Mutating a minibinder against a Bacteroidota four-helix bundle protein

The surface that the binder covers is made from both ends of the target, a four-helix bundle protein from Bacteroidota. A stretch near the N terminus presents a lysine and a glutamate, and beside it the C-terminal helix offers polar side chains, a leucine and a pair of tyrosines. The binder is a 67-residue miniprotein with three helices.

Target sequence: MYIFSFEKLEVWQNARMFILDIYKLTSKFPSNELFGIASQIKRSASSIATNIAEGTSRNTSKDKAHFLTISYSSAMETLNHLIISKDLNYVSETDYVASREKIEKICNQINNLKKYYLSQQ

Starting binder: SEEDEELRERIDDLLAQMAQSDDYDKLEDLKEELLDAMDKLGVTENNDPFGRDVAKQVKQIYKFFLQ

Co-folded model of the target and the binder:
């Protein structure tokens, strides 16, 4: 089976696993949030991985870096929703800290890869 | 050749994997794989423009890693 370039990136693998964590967390949210913050955080978390994957298909380093910028922005949107979910008591302190640490690692790896692509310009 | 194109694609993938790395031991392991692919392709910094470009990118990746 052919393995595409984005599948080999640890940052994408981490983003993929983080999406699964978000789906597990949001399954415990009140049902009145199903189309509210639960939907919003799942969307923004999914966009982290989607934009990493799309960037690998682009032809220029500038375009690759652009999609990494969008992915980073999606991580910030996800962190915002996570903080609010913690404030609303939908997410435990333990789950909040663990999820925040995963966002921080993903963001660091995105930044490293983005600097690499920008240095090729 | 088809094998050469596969090796160049593998090298490009390895460079991206090295660039996103935040673990020195993993970075060193990936560099060993990169050097093996370069050897199979028959290119070095001194004998081919592609080999020179790869060497430049590896140096840049390590420079960023140490910041």
């Amino acid at each position: 089976m052919y393995i595409f370039s984005f599948e080999k990136l640890e940052v994408w693998q981490n983003a993929r696993m983080f999406i699964l964590d978000i789906y597990k967390l949001t399954s415990k949210f009140p049902s009145n949030e199903l189309f509210g913050i639960a939907s919003q955080i799942k969307r923004s978390a999914s966009s982290i991985a989607t934009n990493i994957a799309e960037g690998t298909s682009r032809n220029t380093s500038k375009d690759k870096a652009h999609f990494l910028t969008i992915s980073y922005s999606s991580a910030m949107e996800t962190l915002n929703h996570l903080i609010i979910s913690k404030d609303l008591n939908y997410v435990s302190e333990t789950d909040y800290v663990a999820s925040r640490e995963k966002i921080e690692k993903i963001c660091n790896q995105i930044n490293n890869l983005k600097k690499y692509y920008l240095s090729q310009q | 050749s088809e094998e050469d194109e596969e090796l160049r694609e593998r090298i490009d993938d390895l460079l991206a994997q090295m660039a996103q790395s935040d673990d020195y031991d993993k970075l060193e392991d990936l560099k060993e794989e990169l050097l093996d692919a370069m050897d199979k392709l028959g290119v070095t910094e001194n004998n081919d423009p592609f080999g020179r470009d790869v060497a430049k990118q590896v140096k840049q990746i390590y420079k960023f890693f140490l910041q």

Every structure and every effect on binding here is computed, from a prediction model's assessment of the interface, and none is measured.

At the start, the binder's first helix reaches target Ser5 and Lys8 through Asp13, and sets Gln20 between the two target segments. Binder Asp22 and Lys26 form salt bridges with target Lys105 and Glu10, respectively, while the third helix lies over target Tyr116. Each round mutates the incumbent, meaning the best binder so far.

Round 1. With leucine in place of Ala19 and tryptophan in place of Asp22, the binder is predicted to bind much more weakly. In the incumbent, Ala19 rests against target Tyr116, and Asp22, in the loop after helix 1, pairs with target Lys105. The variant cannot be placed reliably on the target, so crowding and a lost charge pair are only plausible explanations.

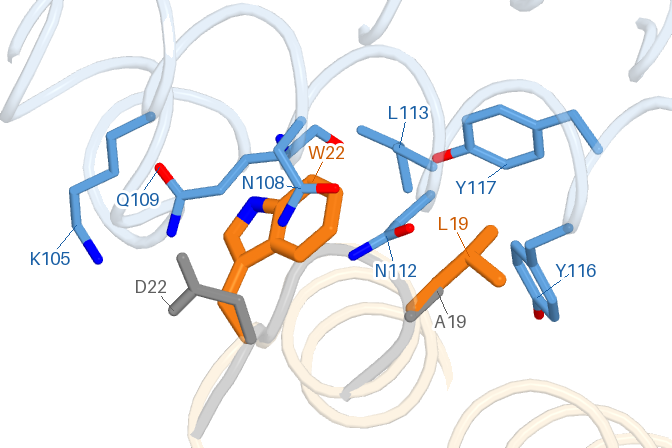
Leucine at 19 and tryptophan at 22 are overlaid on the earlier pose near target Lys105 and Tyr116, with old side chains gray, new ones orange and target residues blue. These views use one predicted model apiece and draw its polar contacts as dashes; the discussion ignores those that don't recur across predictions.

Round 2. Glycine in place of Ala16, with valine in place of Ile61, decreases predicted affinity. Position 16 only grazes the target either way, but in helix 3 the shorter valine loses the contact with target Tyr116. Binder Asp13 also packs less closely. Glycine may additionally loosen helix 1, and neither mutation is kept.

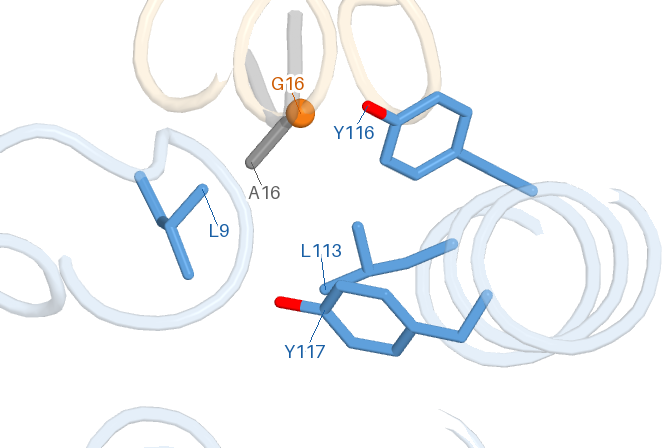
Glycine in place of Ala16, near target Leu9, Leu113, Tyr116 and Tyr117.

Round 3. Alanine goes in place of Ser21 and glutamate in place of Pro49, and the design is predicted to bind more weakly. The loop backbone at 21 loses its hydrogen bond to target Asn112, and binder Gln20 comes away from target Leu113. Position 49 makes no lasting contact in either form. Since alanine could make the same backbone bond, the loop has probably shifted.

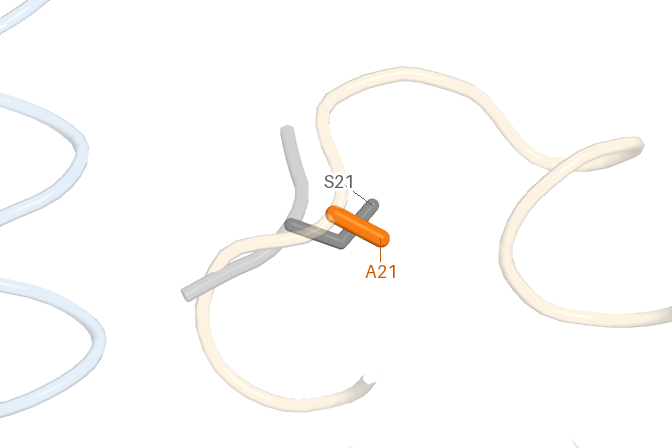
Alanine in place of Ser21, with no target residue near enough to be drawn.

Round 4. Predicted affinity decreases sharply with leucine in place of Asp13 and serine in place of Ala19. Leucine still touches target Ser5, but cannot reproduce the hydrogen bond to it or the salt bridge to target Lys8. Serine keeps the contact with target Tyr116, so the missing carboxylate is the likelier cause. The starting design remains the incumbent.

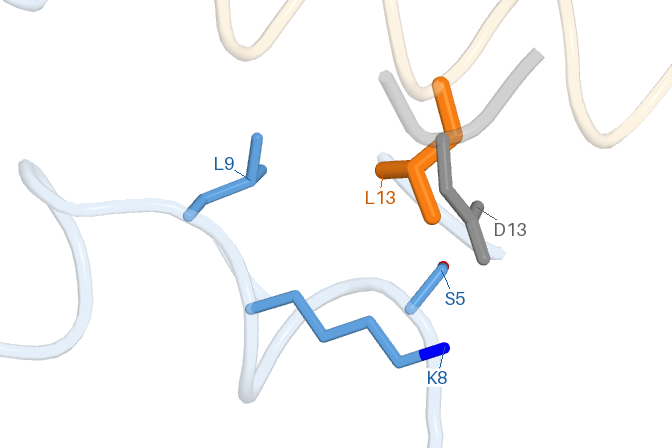
Leucine in place of Asp13, beside target Ser5, Lys8 and Leu9.

Round 5. Given asparagine in place of Gln20 and methionine in place of Ile61, the binder is predicted to bind far more weakly. Gln20 lies against target Glu10 and Leu113 and hydrogen-bonds to Gln109 and the Val11 backbone. Asparagine, a methylene shorter, may not reach these partners, although the modelled complex is too uncertain to show what either new residue does.

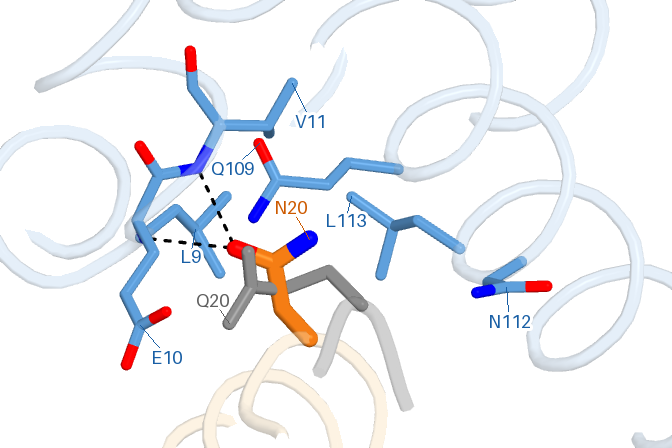
Asparagine in place of Gln20, with target Glu10, Val11, Gln109 and Leu113.

Round 6. Glutamate in place of Gln20, with asparagine in place of Phe64, increases predicted affinity. Glu20 hydrogen-bonds to the backbone of both Glu10 and Val11 on the target. A carboxylate suits backbone NH groups, which may outweigh the nearby negative charge of Glu10. In helix 3, Asn64 keeps phenylalanine's contact with target Lys115 but gives up Tyr116 and Ser119. Their contributions cannot be separated, and both mutations enter the incumbent.

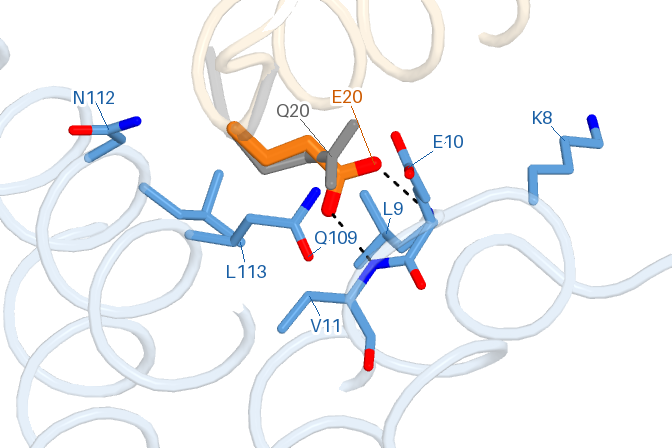
Glutamate in place of Gln20, among target Leu9, Glu10, Val11 and Asn112.

Round 7. Methionine in place of both Gln57 and Ile61 leaves predicted affinity about unchanged. Position 57 loses its hydrogen bonds to target Tyr116 and Gln120, but both methionines lie against that tyrosine. Either the bonds add little or nonpolar contact compensates for them. The incumbent stands.

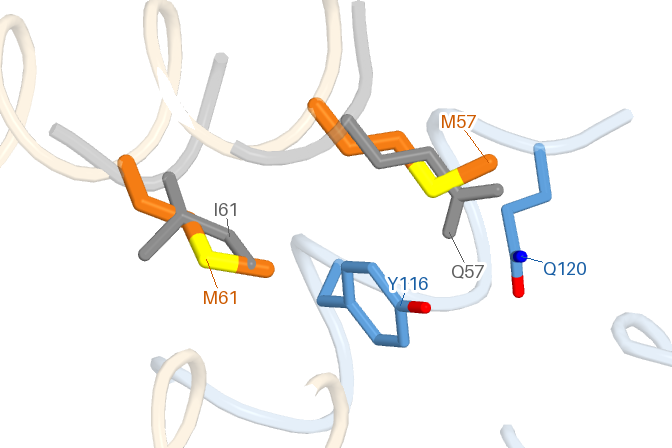
Methionines in place of Gln57 and Ile61, beside target Tyr116 and Gln120.

Round 8. With proline in place of Ala16 and threonine in place of Ser21, the binder is predicted to bind more tightly. Both new residues only brush the target, and the backbone bond from 21 to target Asn112 disappears. Elsewhere some packing is lost, but binder Glu20 gains contact with target Leu113, Asp22 with target Asn108 and Gln60 with target Ser119. The benefit may therefore come from a subtle reseating. Both mutations are carried forward.

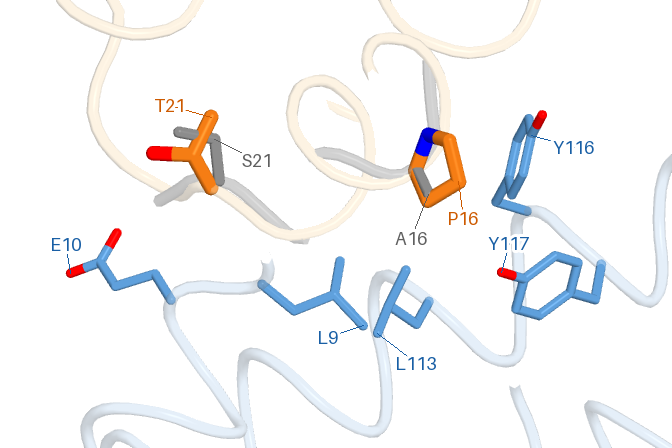
Proline in place of Ala16 and threonine in place of Ser21, near target Leu9, Glu10, Leu113 and Tyr116.

Round 9. Histidine in place of Glu20, with arginine in place of Lys26, greatly decreases predicted affinity. Histidine keeps the bonds to the target backbone and touches more of the surface, while arginine in helix 2 preserves the salt bridge to target Glu10. These local contacts do not explain the drop. The ring may displace the binder, since contacts made by its Asp22, Gln60 and Ile61 are lost.

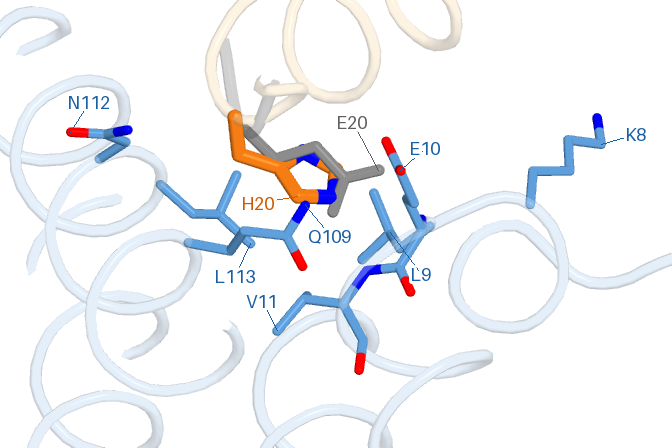
Histidine in place of Glu20, among target Glu10, Val11, Gln109, Asn112 and Leu113.

Round 10. The design with leucine in place of Gln17 and glutamate in place of Gln67 is predicted to bind more weakly. Leu17 adds target Leu9 to the existing contact with Lys8, and the terminal Glu67 turns a glancing contact with target Lys115 into a salt bridge. However, binder Asp13 loses its hydrogen bond to target Ser5, and Glu20 leaves target Leu113. Those losses may outweigh the gains.

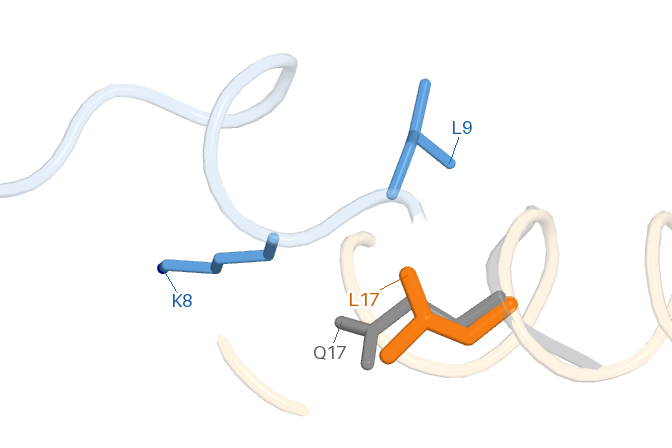
Leucine in place of Gln17, next to target Lys8 and Leu9.

Round 11. Serine in place of Asp13 and methionine in place of Ile61 bring a large decrease in predicted affinity. Serine scarcely reaches target Lys8 and makes no bond to Ser5, and binder Glu9 loses its hydrogen bond to target Tyr2. Met61 still meets target Tyr116 and is tolerated in round 7, which points toward position 13.

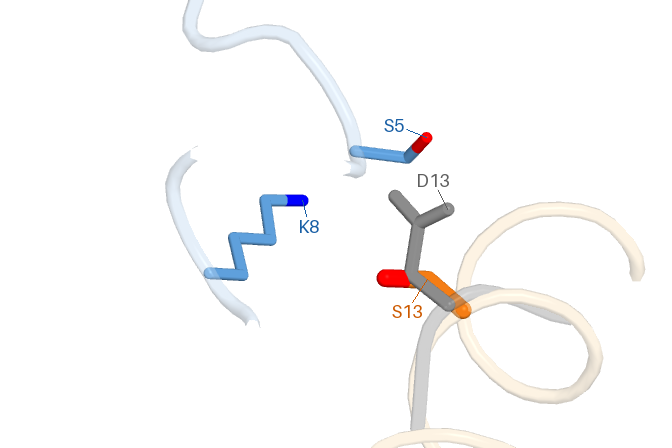
Serine in place of Asp13, facing target Ser5 and Lys8.

Round 12. With isoleucine in place of Pro16 and leucine in place of Gln57, predicted affinity decreases steeply. Ile16 presses on target Leu9, which proline only skims, and Leu57 trades hydrogen bonds for packing against target Tyr116 and Gln120. Round 7 loses those bonds without evident cost, so branched bulk at 16 is a reasonable suspect, though the contacts do not settle it.

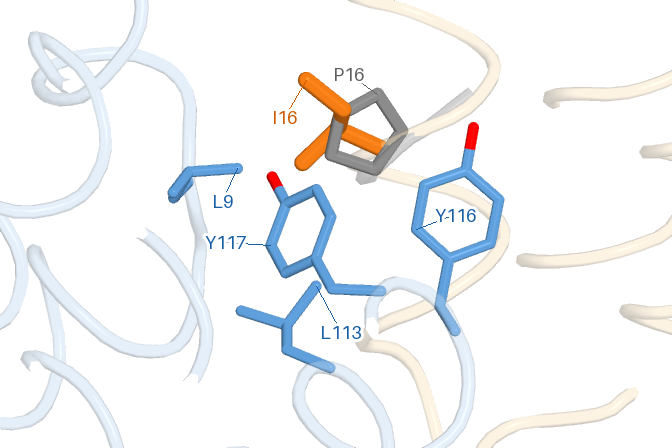
Isoleucine in place of Pro16, near target Leu9, Leu113, Tyr116 and Tyr117.

Round 13. Glutamate in place of Lys26 and leucine in place of Tyr62 give a design predicted to bind more weakly. The salt bridge from 26 to target Glu10 becomes a close approach of negative charges, which probably accounts for the decline. Position 62 has no persistent target contact, though an effect on the binder's own fold is possible.

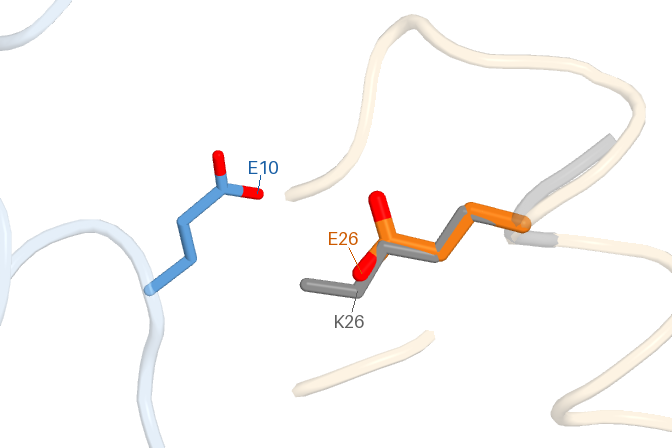
Glutamate in place of Lys26, opposite target Glu10.

Round 14. Predicted affinity decreases greatly with asparagine in place of Asp13 and aspartate in place of Gln60. Asparagine has nearly the shape of aspartate but no charge, and it keeps only faint contact with target Ser5 and Lys8. The bond from binder Glu9 to target Tyr2 goes too. This suggests that the charge matters, although position 60 also loses its contact with target Ser119.

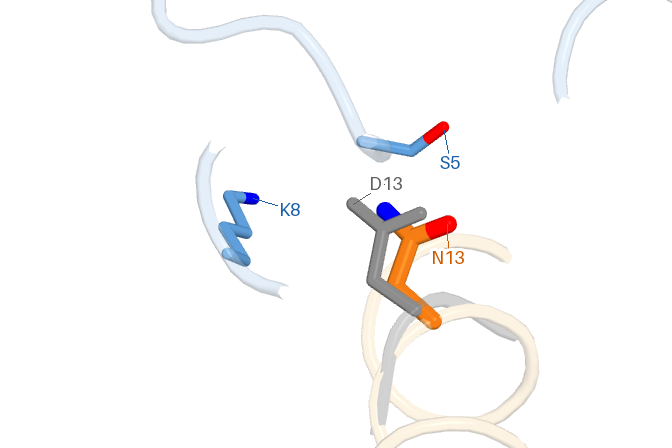
Asparagine in place of Asp13, beside target Ser5 and Lys8.

Round 15. Carrying proline in place of Asp13 and glutamate in place of Asp22, the binder is predicted to bind much more weakly. Proline gives up target Ser5 and Lys8 and may distort helix 1, and binder Glu9 again loses its bond to target Tyr2. Glu22 exchanges a hydrogen bond to target Asn108 for a salt bridge to Lys105, apparently too little to compensate. The round 8 design remains the incumbent.

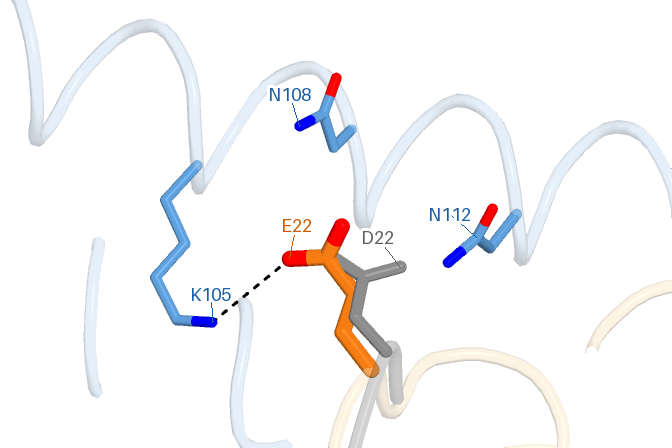
Glutamate in place of Asp22, near target Lys105, Asn108 and Asn112.

Round 16. Lysine in place of Gln57, with leucine in place of Asn64, increases predicted affinity. Lys57 forgoes the hydrogen bonds to target Tyr116 and Gln120, while Leu64 touches target Tyr116 in addition to the Lys115 that asparagine reaches. Binder Asp13 and Pro16 also settle against target Ser5 and Leu9, respectively. Added nonpolar contact is a plausible explanation, though neither mutation is tested alone. Both are kept.

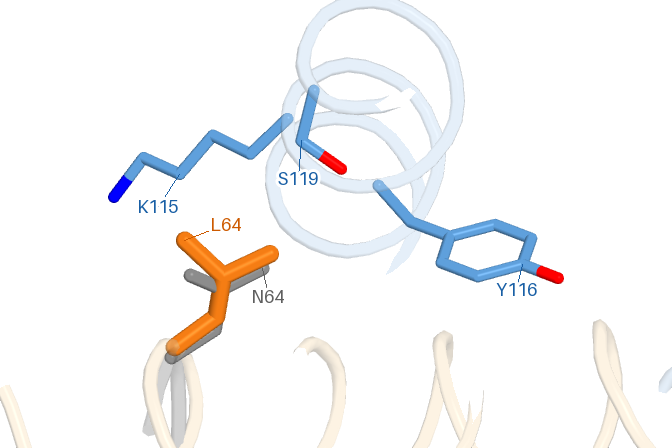
Leucine in place of Asn64, beside target Lys115, Tyr116 and Ser119.

The round 16 design is the best overall. Its interface is modelled with confidence, and it is predicted to bind much more tightly than the starting binder, from which it differs by Pro16, Glu20, Thr21, Lys57 and Leu64.

Final binder: SEEDEELRERIDDLLPQMAETDDYDKLEDLKEELLDAMDKLGVTENNDPFGRDVAKKVKQIYKLFLQ

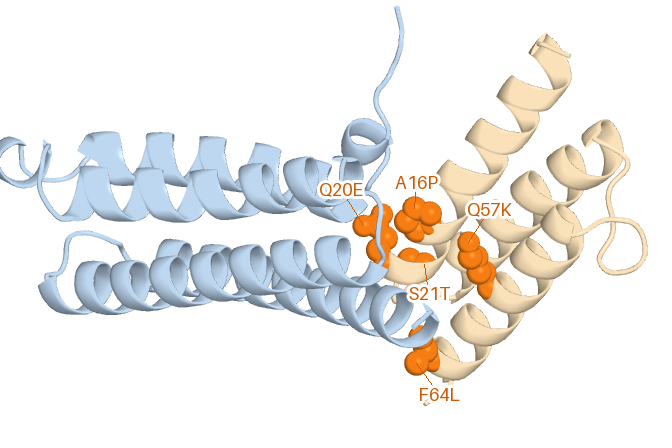
The final complex, with the target pale blue, the binder pale orange and side chains that differ from the start as orange spheres.

Because the mutations come in pairs, the preference at any one position is an inference. The predictions most consistently favor aspartate at binder position 13, facing target Ser5 and Lys8: every design with leucine, serine, asparagine or proline there fares far worse. At 20 they favor glutamate, which reaches the target backbone at Glu10 and Val11. Glutamine is workable, whereas designs with asparagine or histidine do poorly. Nearby, the favored design keeps Asp22 against target Lys105 and Asn108, and Lys26 against target Glu10, where another acid is best avoided.

Around target Tyr116, the predictions favor nonpolar contact from binder Ala19, Ile61 and Leu64, with methionine apparently tolerated at 61 and hydrogen bonds from 57 dispensable. At 16, compact proline or alanine appears preferable to glycine or isoleucine, and at 21, threonine or serine to alanine. Extra bulk or new salt bridges bring no predicted gain in designs that disturb the existing polar contacts of binder positions 13, 20 and 22.